Student: What surface does this nanobody cover on its target, a mechanosensitive ion channel family protein from Paraburkholderia?

Target sequence: MINYSSGGTQRIEVEVELAERKDVDAAIGELKKLIADDPRVLSGATLAPVVTVAGYPDDGGATLRIAAWVRTPDVPLAGGDLQAHAQAALEQAGCPVAA

Starting nanobody: EVQLVESGGGLVQAGGSLRLSCVASGIIEKFKFTAWYRQPPGNERDWVATIVGSRKYYADSVKGRFTVSRDNAKNTLYLQMNSLEPEDTATYYCWDFPGKIWGQGTLVTVSS

In silico complex, binder last:
Amino acid sequence: MINYSSGGTQRIEVEVELAERKDVDAAIGELKKLIADDPRVLSGATLAPVVTVAGYPDDGGATLRIAAWVRTPDVPLAGGDLQAHAQAALEQAGCPVAA
Amino acid sequence: EVQLVESGGGLVQAGGSLRLSCVASGIIEKFKFTAWYRQPPGNERDWVATIVGSRKYYADSVKGRFTVSRDNAKNTLYLQMNSLEPEDTATYYCWDFPGKIWGQGTLVTVSS
């Protein structure tokens, strides 16, 4: 059971591992499009979603982090979806994710 | 008020195909962000596919086998399922935003 604040907003974070560093700029662009298309993701001065590079592992890839705010009732579905959608979006855009 | 009705489920042998439909009724102006989910027996609901605008996304487990599409004139979302496997056995649900509603589900059973 997931406990949420009624009527509020919550921050969700996911990380995606890119297989190749050369794809970082394209991957960030695709993740931003994904987030902009999801109407559950809030926007605004204090709630703006972000996509950042969290790190560069030794294997030649990159770790990307998505942080977004959603309304508390939307967290269960949006939380699960954000990870799955991000991986699918990157693969379909030709930005392979690390196995 | 909007209602979603899934149909097209049934029993099919492995390797077969089914086409699911999700028809929106009531006051709905257009699908903006719509998705298919499935709930295997005794398990949690899993994401299958999403269509938003012209963009389509698929879970790895169905990529290459399933195709989502939309006919806005008919207020209908489709899921074409090919090369079905026993692991695809589940109740399939469509979901729509801004309506934030689920359909009743349509059962797909894939036998070996």

Tutor: A mostly helical one, with each chain numbered sequentially rather than by an antibody scheme. One part runs from the target's Lys33 and Leu34 through Asp37 into a loop carrying Asp38, Pro39 and Arg40. The other stretches from Asp74 and Leu77 past Asp81, His85, Ala88 and Ala89 to Gln92. All structures and binding changes here are computed, and none is confirmed by measurement.

Student: Taking the starting design as the parent, what do Y57F and Y58K in CDR2 do?

Tutor: They are predicted to weaken binding greatly. In the parent, Tyr57 rests on the target's Leu34, Ala88 and Ala89, and the backbone of Tyr58 hydrogen-bonds to Gln92. The variant has no reliable pose, so either the missing hydroxyl or the new charge could be responsible.

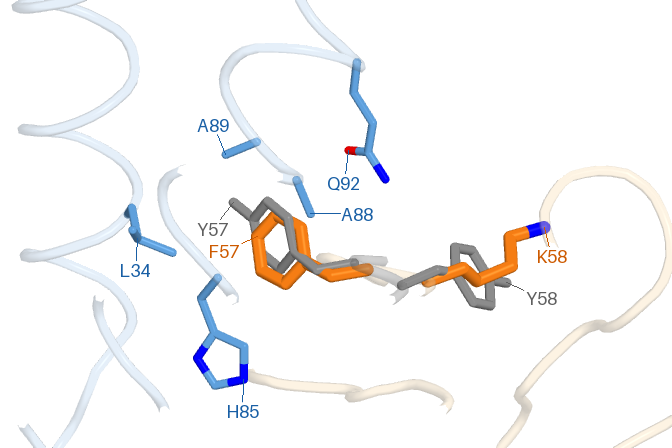
Y57F and Y58K near the target's Leu34, Ala88 and Gln92, with old side chains gray, new ones orange and target residues blue. Dashes in these pictures mark polar contacts in a single prediction; some don't hold up in repeat predictions, and the text doesn't count them.

Student: And V52K with Y57L?

Tutor: Expect a much weaker binder, again without a dependable pose. The binder's Val52, in CDR2, lies against the target's Asp37. Lysine might seem to suit that acid, but any benefit is hidden in a variant that also gives up the ring at 57.

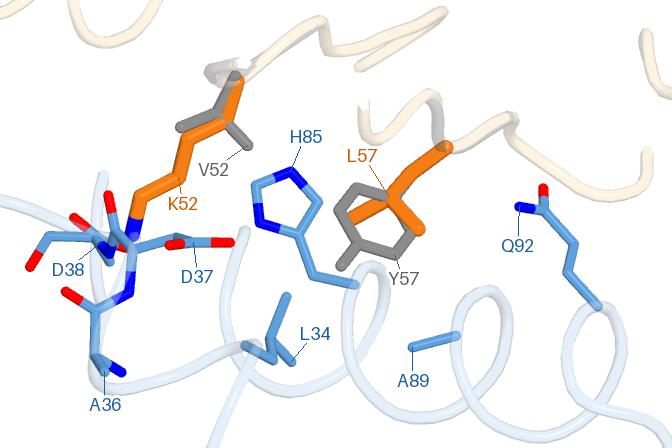
V52K and Y57L laid onto the parent's pose, near the target's Asp37 and Leu34.

Student: What about K56I and F97L?

Tutor: This pair is predicted to weaken binding. The parent's Lys56 holds the target's Gln92 through its backbone, while Phe97 in CDR3 covers Pro39 and Arg40. Leucine offers a smaller surface, but the variant's placement is too uncertain to show what is lost.

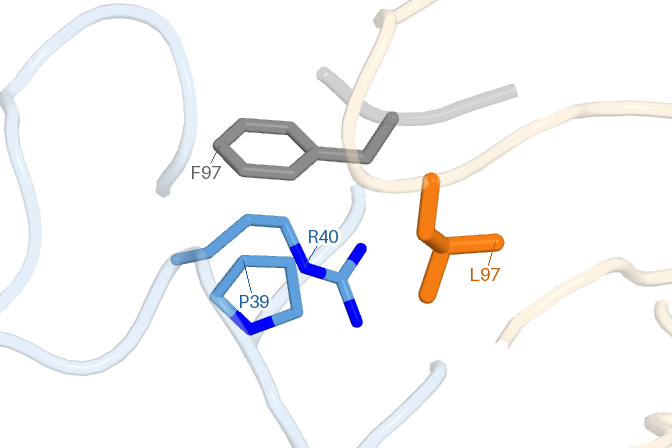
F97L beside the target's Pro39 and Arg40.

Student: How do T50I, R55K and F97Y fare?

Tutor: The variant is expected to be a far weaker binder. In CDR2, Thr50 hydrogen-bonds to the target's His85, and Arg55 forms salt bridges with Glu30 and Asp37. Isoleucine cannot make that hydrogen bond, and lysine has fewer donors than arginine. Both are plausible costs, though no trustworthy pose separates them from the added hydroxyl at 97.

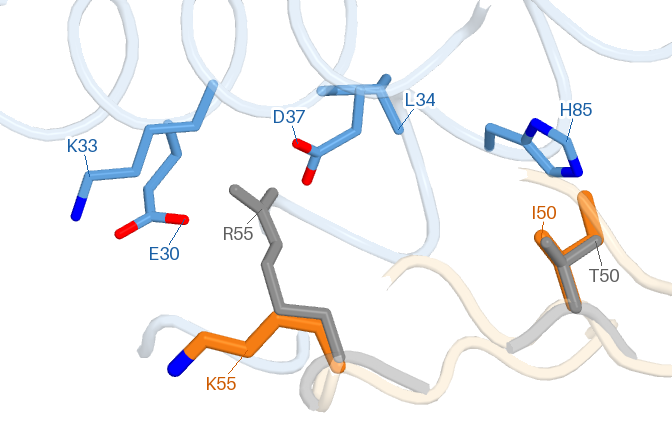
T50I and R55K laid onto the parent's pose, near the target's His85, Glu30 and Asp37.

Student: What happens with F33Y and K100R?

Tutor: They are predicted to strengthen binding, and this variant becomes the parent. In CDR1, Tyr33 keeps phenylalanine's packing on the target's Asp38, Pro39, Arg40 and His85, and adds hydrogen bonds to Arg40, Asp81 and His85. In CDR3, Arg100 retains the salt bridge to the target's Asp74 and packs against it, although it approaches the like-charged Arg71. A hydroxyl seems suited to such polar surroundings, but either substitution could supply the gain.

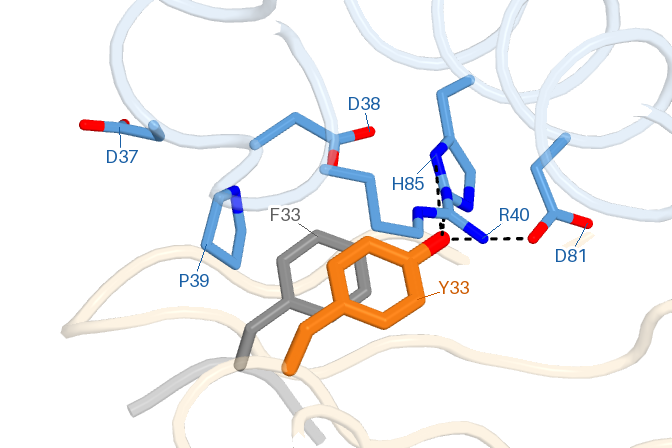
F33Y among the target's Pro39, Arg40, Asp81 and His85.

Student: What do E29Y, Y58N and P98Q do to this parent?

Tutor: They give what is expected to be a weaker binder. The binder's position 29 stays off the target, Asn58 only grazes Ala88, and Gln98 brushes Pro39. Elsewhere, Tyr33 loses its hydrogen bonds to the target's Arg40 and Asp81, despite some new packing nearby. Removing proline may loosen CDR3, but that is an inference.

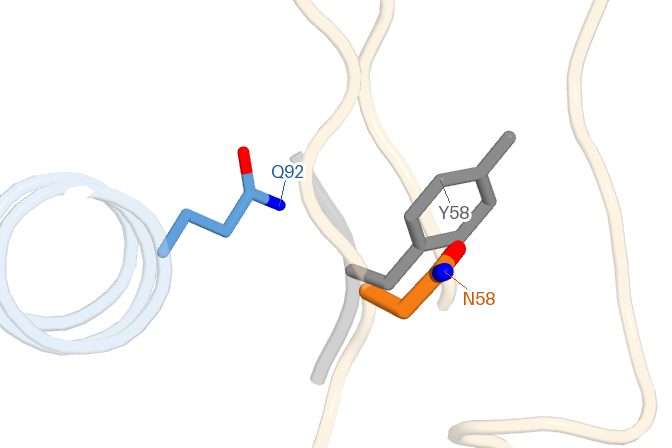
Y58N near the target's Gln92.

Student: And V52L with F97L?

Tutor: The prediction is weaker binding. Leu52 sits on the target's Asp37 as valine does, while Leu97 keeps Arg40 but loses Pro39. The binder's Arg55 also stops packing on Asp37. Reduced coverage may be the cost here.

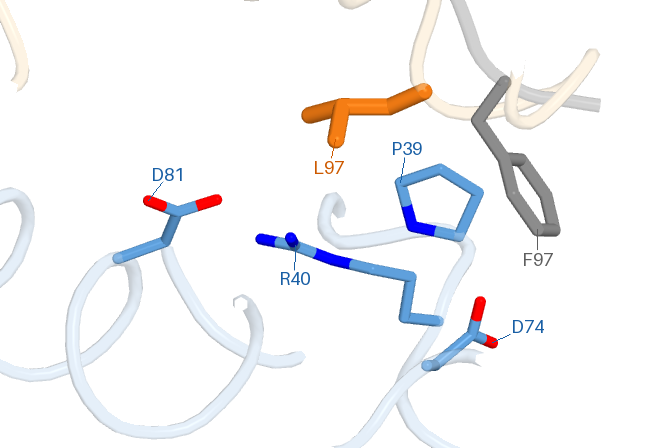
F97L near the target's Pro39 and Arg40.

Student: What about Y33N and Y57D?

Tutor: These are predicted to weaken binding sharply, and no settled pose emerges. Two broad binder rings become short polar groups, and Asp57 would put a charge against the target's nonpolar Leu34 and Ala89.

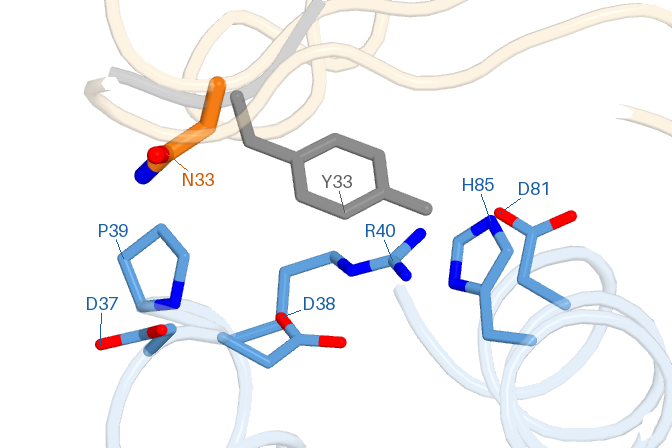
Y33N laid onto the parent's pose, near the target's Pro39, Arg40 and His85.

Student: How about Y33H with R55V?

Tutor: A far weaker binder is expected. Histidine has less reach than the parent's Tyr33, and valine cannot form Arg55's salt bridges to the target's Glu30 and Asp37. With the pose uncertain, either might explain it.

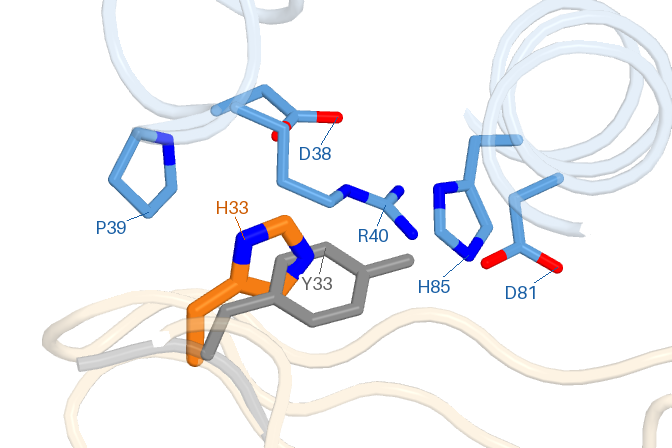
Y33H laid onto the parent's pose, near the target's Arg40, Asp81 and His85.

Student: What does V52H do alongside F97L?

Tutor: The pair is predicted to weaken binding severely, leaving no credible pose. It fares worse than V52L with F97L, which suggests that an aliphatic side chain fits against the target's Asp37 better than histidine's polar ring.

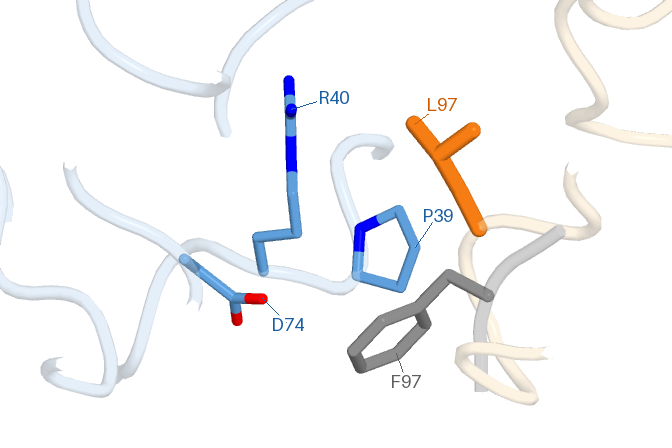
F97L with the target's Pro39, Arg40 and Asp74.

Student: And Y33R with V52I?

Tutor: That variant is expected to be a much weaker binder, and cannot be placed reliably. Isoleucine is a modest change from valine, whereas the binder's Arg33 would bring positive charge beside the target's Arg40. Repulsion is plausible but not isolated.

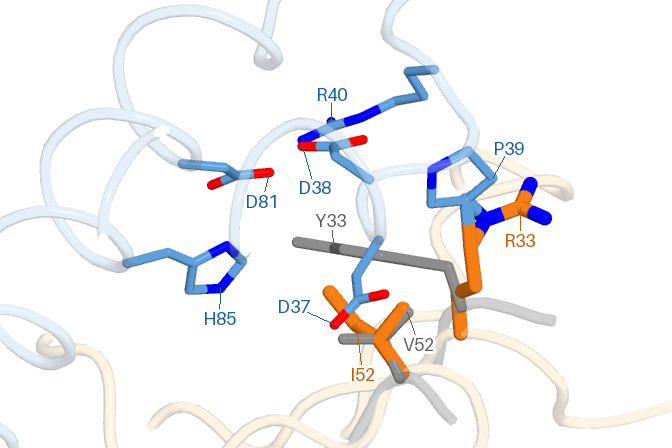
Y33R and V52I near the target's Asp37, Arg40 and His85.

Student: What about Y33D with V52H?

Tutor: Binding is predicted to weaken greatly, again with no clear pose. The binder's Asp33 would lose the ring's packing and sit near the target's Asp38 and Asp81. Histidine at 52 is already suspect, so the blame stays unresolved.

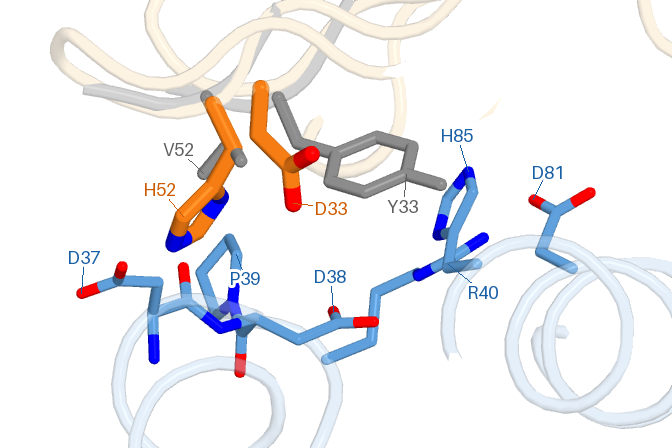
Y33D and V52H laid onto the parent's pose, near the target's Asp37, Asp38 and Asp81.

Student: How do V52L, W95H and F97L fare together?

Tutor: This is expected to be a far stronger binder, and it becomes the parent. Leu52 spans the target's Asp37 and Asp38, His95 in CDR3 takes over tryptophan's contact with Leu77, and Leu97 rests on Arg40. The binder's Pro98 now meets Pro39, and Arg100 meets Pro73, although Tyr33 loses its hydrogen bonds to Arg40 and Asp81.

Since the two leucines alone are predicted to weaken binding, W95H makes the difference in this combination. Perhaps its smaller ring lets CDR3 settle more closely.

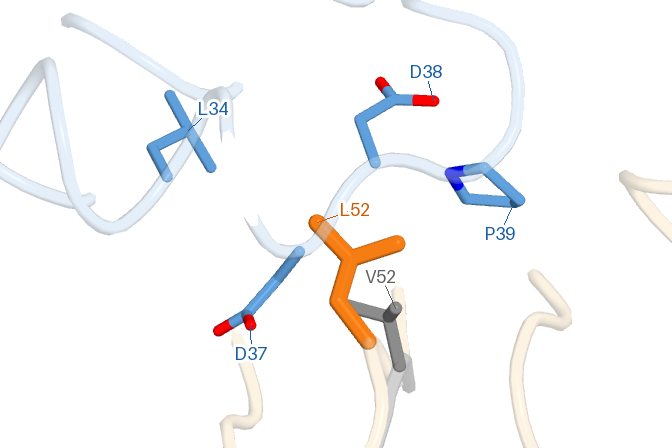
V52L beside the target's Asp37 and Asp38.

Student: What do Y57S and Y58M do?

Tutor: They are predicted to weaken binding heavily, with no dependable pose. The parent's Tyr58 only skims the target, so the likelier cause is serine leaving the target's Leu34, Ala88 and Ala89 uncovered.

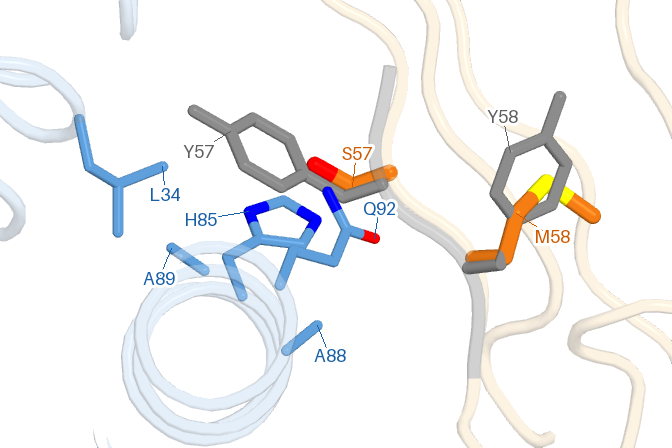
Y57S and Y58M laid onto the parent's pose, near the target's Leu34, Ala88 and Ala89.

Student: And K30D with K56V?

Tutor: They are predicted to strengthen binding, and both pass into the new parent. The binder's position 30, in CDR1, makes no lasting contact either way, and Val56 trades a backbone hydrogen bond to the target's Gln92 for a glancing touch. The contacts do not explain the gain.

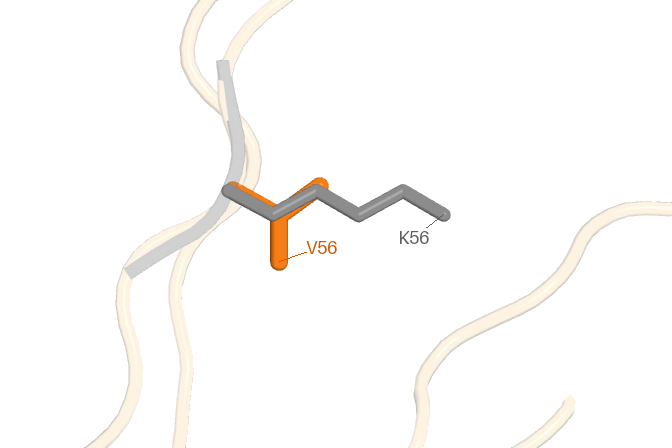
K56V, with no target residue close enough to draw.

Student: What about E29Y, S54D and Y58N?

Tutor: Predicted binding is essentially unchanged, so the parent stays. The binder's positions 29 and 54 remain off the target. Asn58 gains a backbone hydrogen bond to the target's Gln92, without evident net benefit.

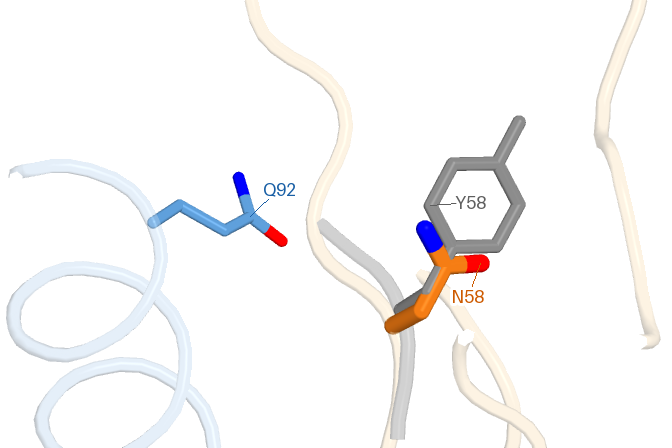
Y58N beside the target's Gln92.

Student: And E29Y with G99N?

Tutor: The variant is expected to bind about as well as the parent, which is kept. Neither binder position makes steady contact before or after, which probably explains the tolerance.

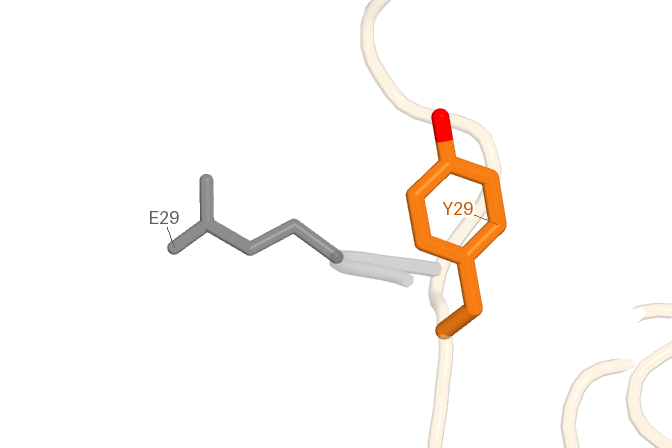
E29Y, with no target residue near enough to draw.

Student: What do E29S and R100G do?

Tutor: They are predicted to weaken binding greatly. Ser29 stays clear of the target, while Gly100 loses arginine's salt bridge to the target's Asp74 and its packing on Pro73. That loss is the likely cause, even though it also removes a positive charge from beside Arg71.

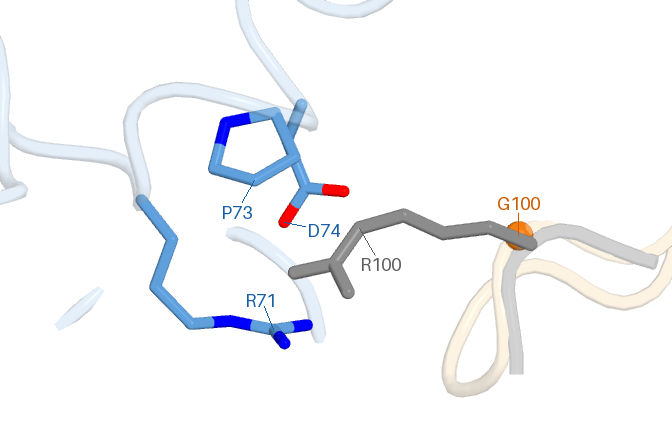
R100G near the target's Arg71, Pro73 and Asp74.

Student: Which design comes out best overall?

Tutor: The one carrying K30D, F33Y, V52L, K56V, W95H, F97L and K100R. It is expected to be a far stronger binder than the starting design, and its interface is modelled with confidence.

Final nanobody: EVQLVESGGGLVQAGGSLRLSCVASGIIEDFKYTAWYRQPPGNERDWVATILGSRVYYADSVKGRFTVSRDNAKNTLYLQMNSLEPEDTATYYCHDLPGRIWGQGTLVTVSS

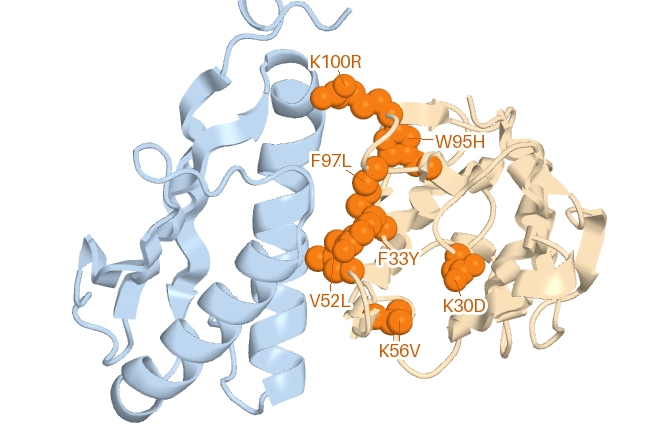
The final complex, with the target pale blue, the binder pale orange and the side chains that differ from the start as orange spheres.

Student: So what does this target want from a binder?

Tutor: The predictions favor tyrosine at binder position 57 over the target's Leu34 and Ala89, and tyrosine at 33 against Pro39, though its early hydrogen bonds to Arg40 and Asp81 appear dispensable. They favor Thr50 bonding to the target's His85, and arginines at 55 and 100 pairing with Asp37 and Asp74. Leucines at 52 and 97 suit the target's Asp37-to-Arg40 stretch when His95 sits against Leu77.

The framework contributes too, although no variant tests it: Tyr37 hydrogen-bonds to the target's Asp81, Trp47 to His85, and Trp102 covers Leu77.

The predictions argue against replacing Tyr57, putting small or charged residues at 33, placing histidine or lysine at 52, and removing either salt bridge. Because these substitutions come in groups, each warning is an inference.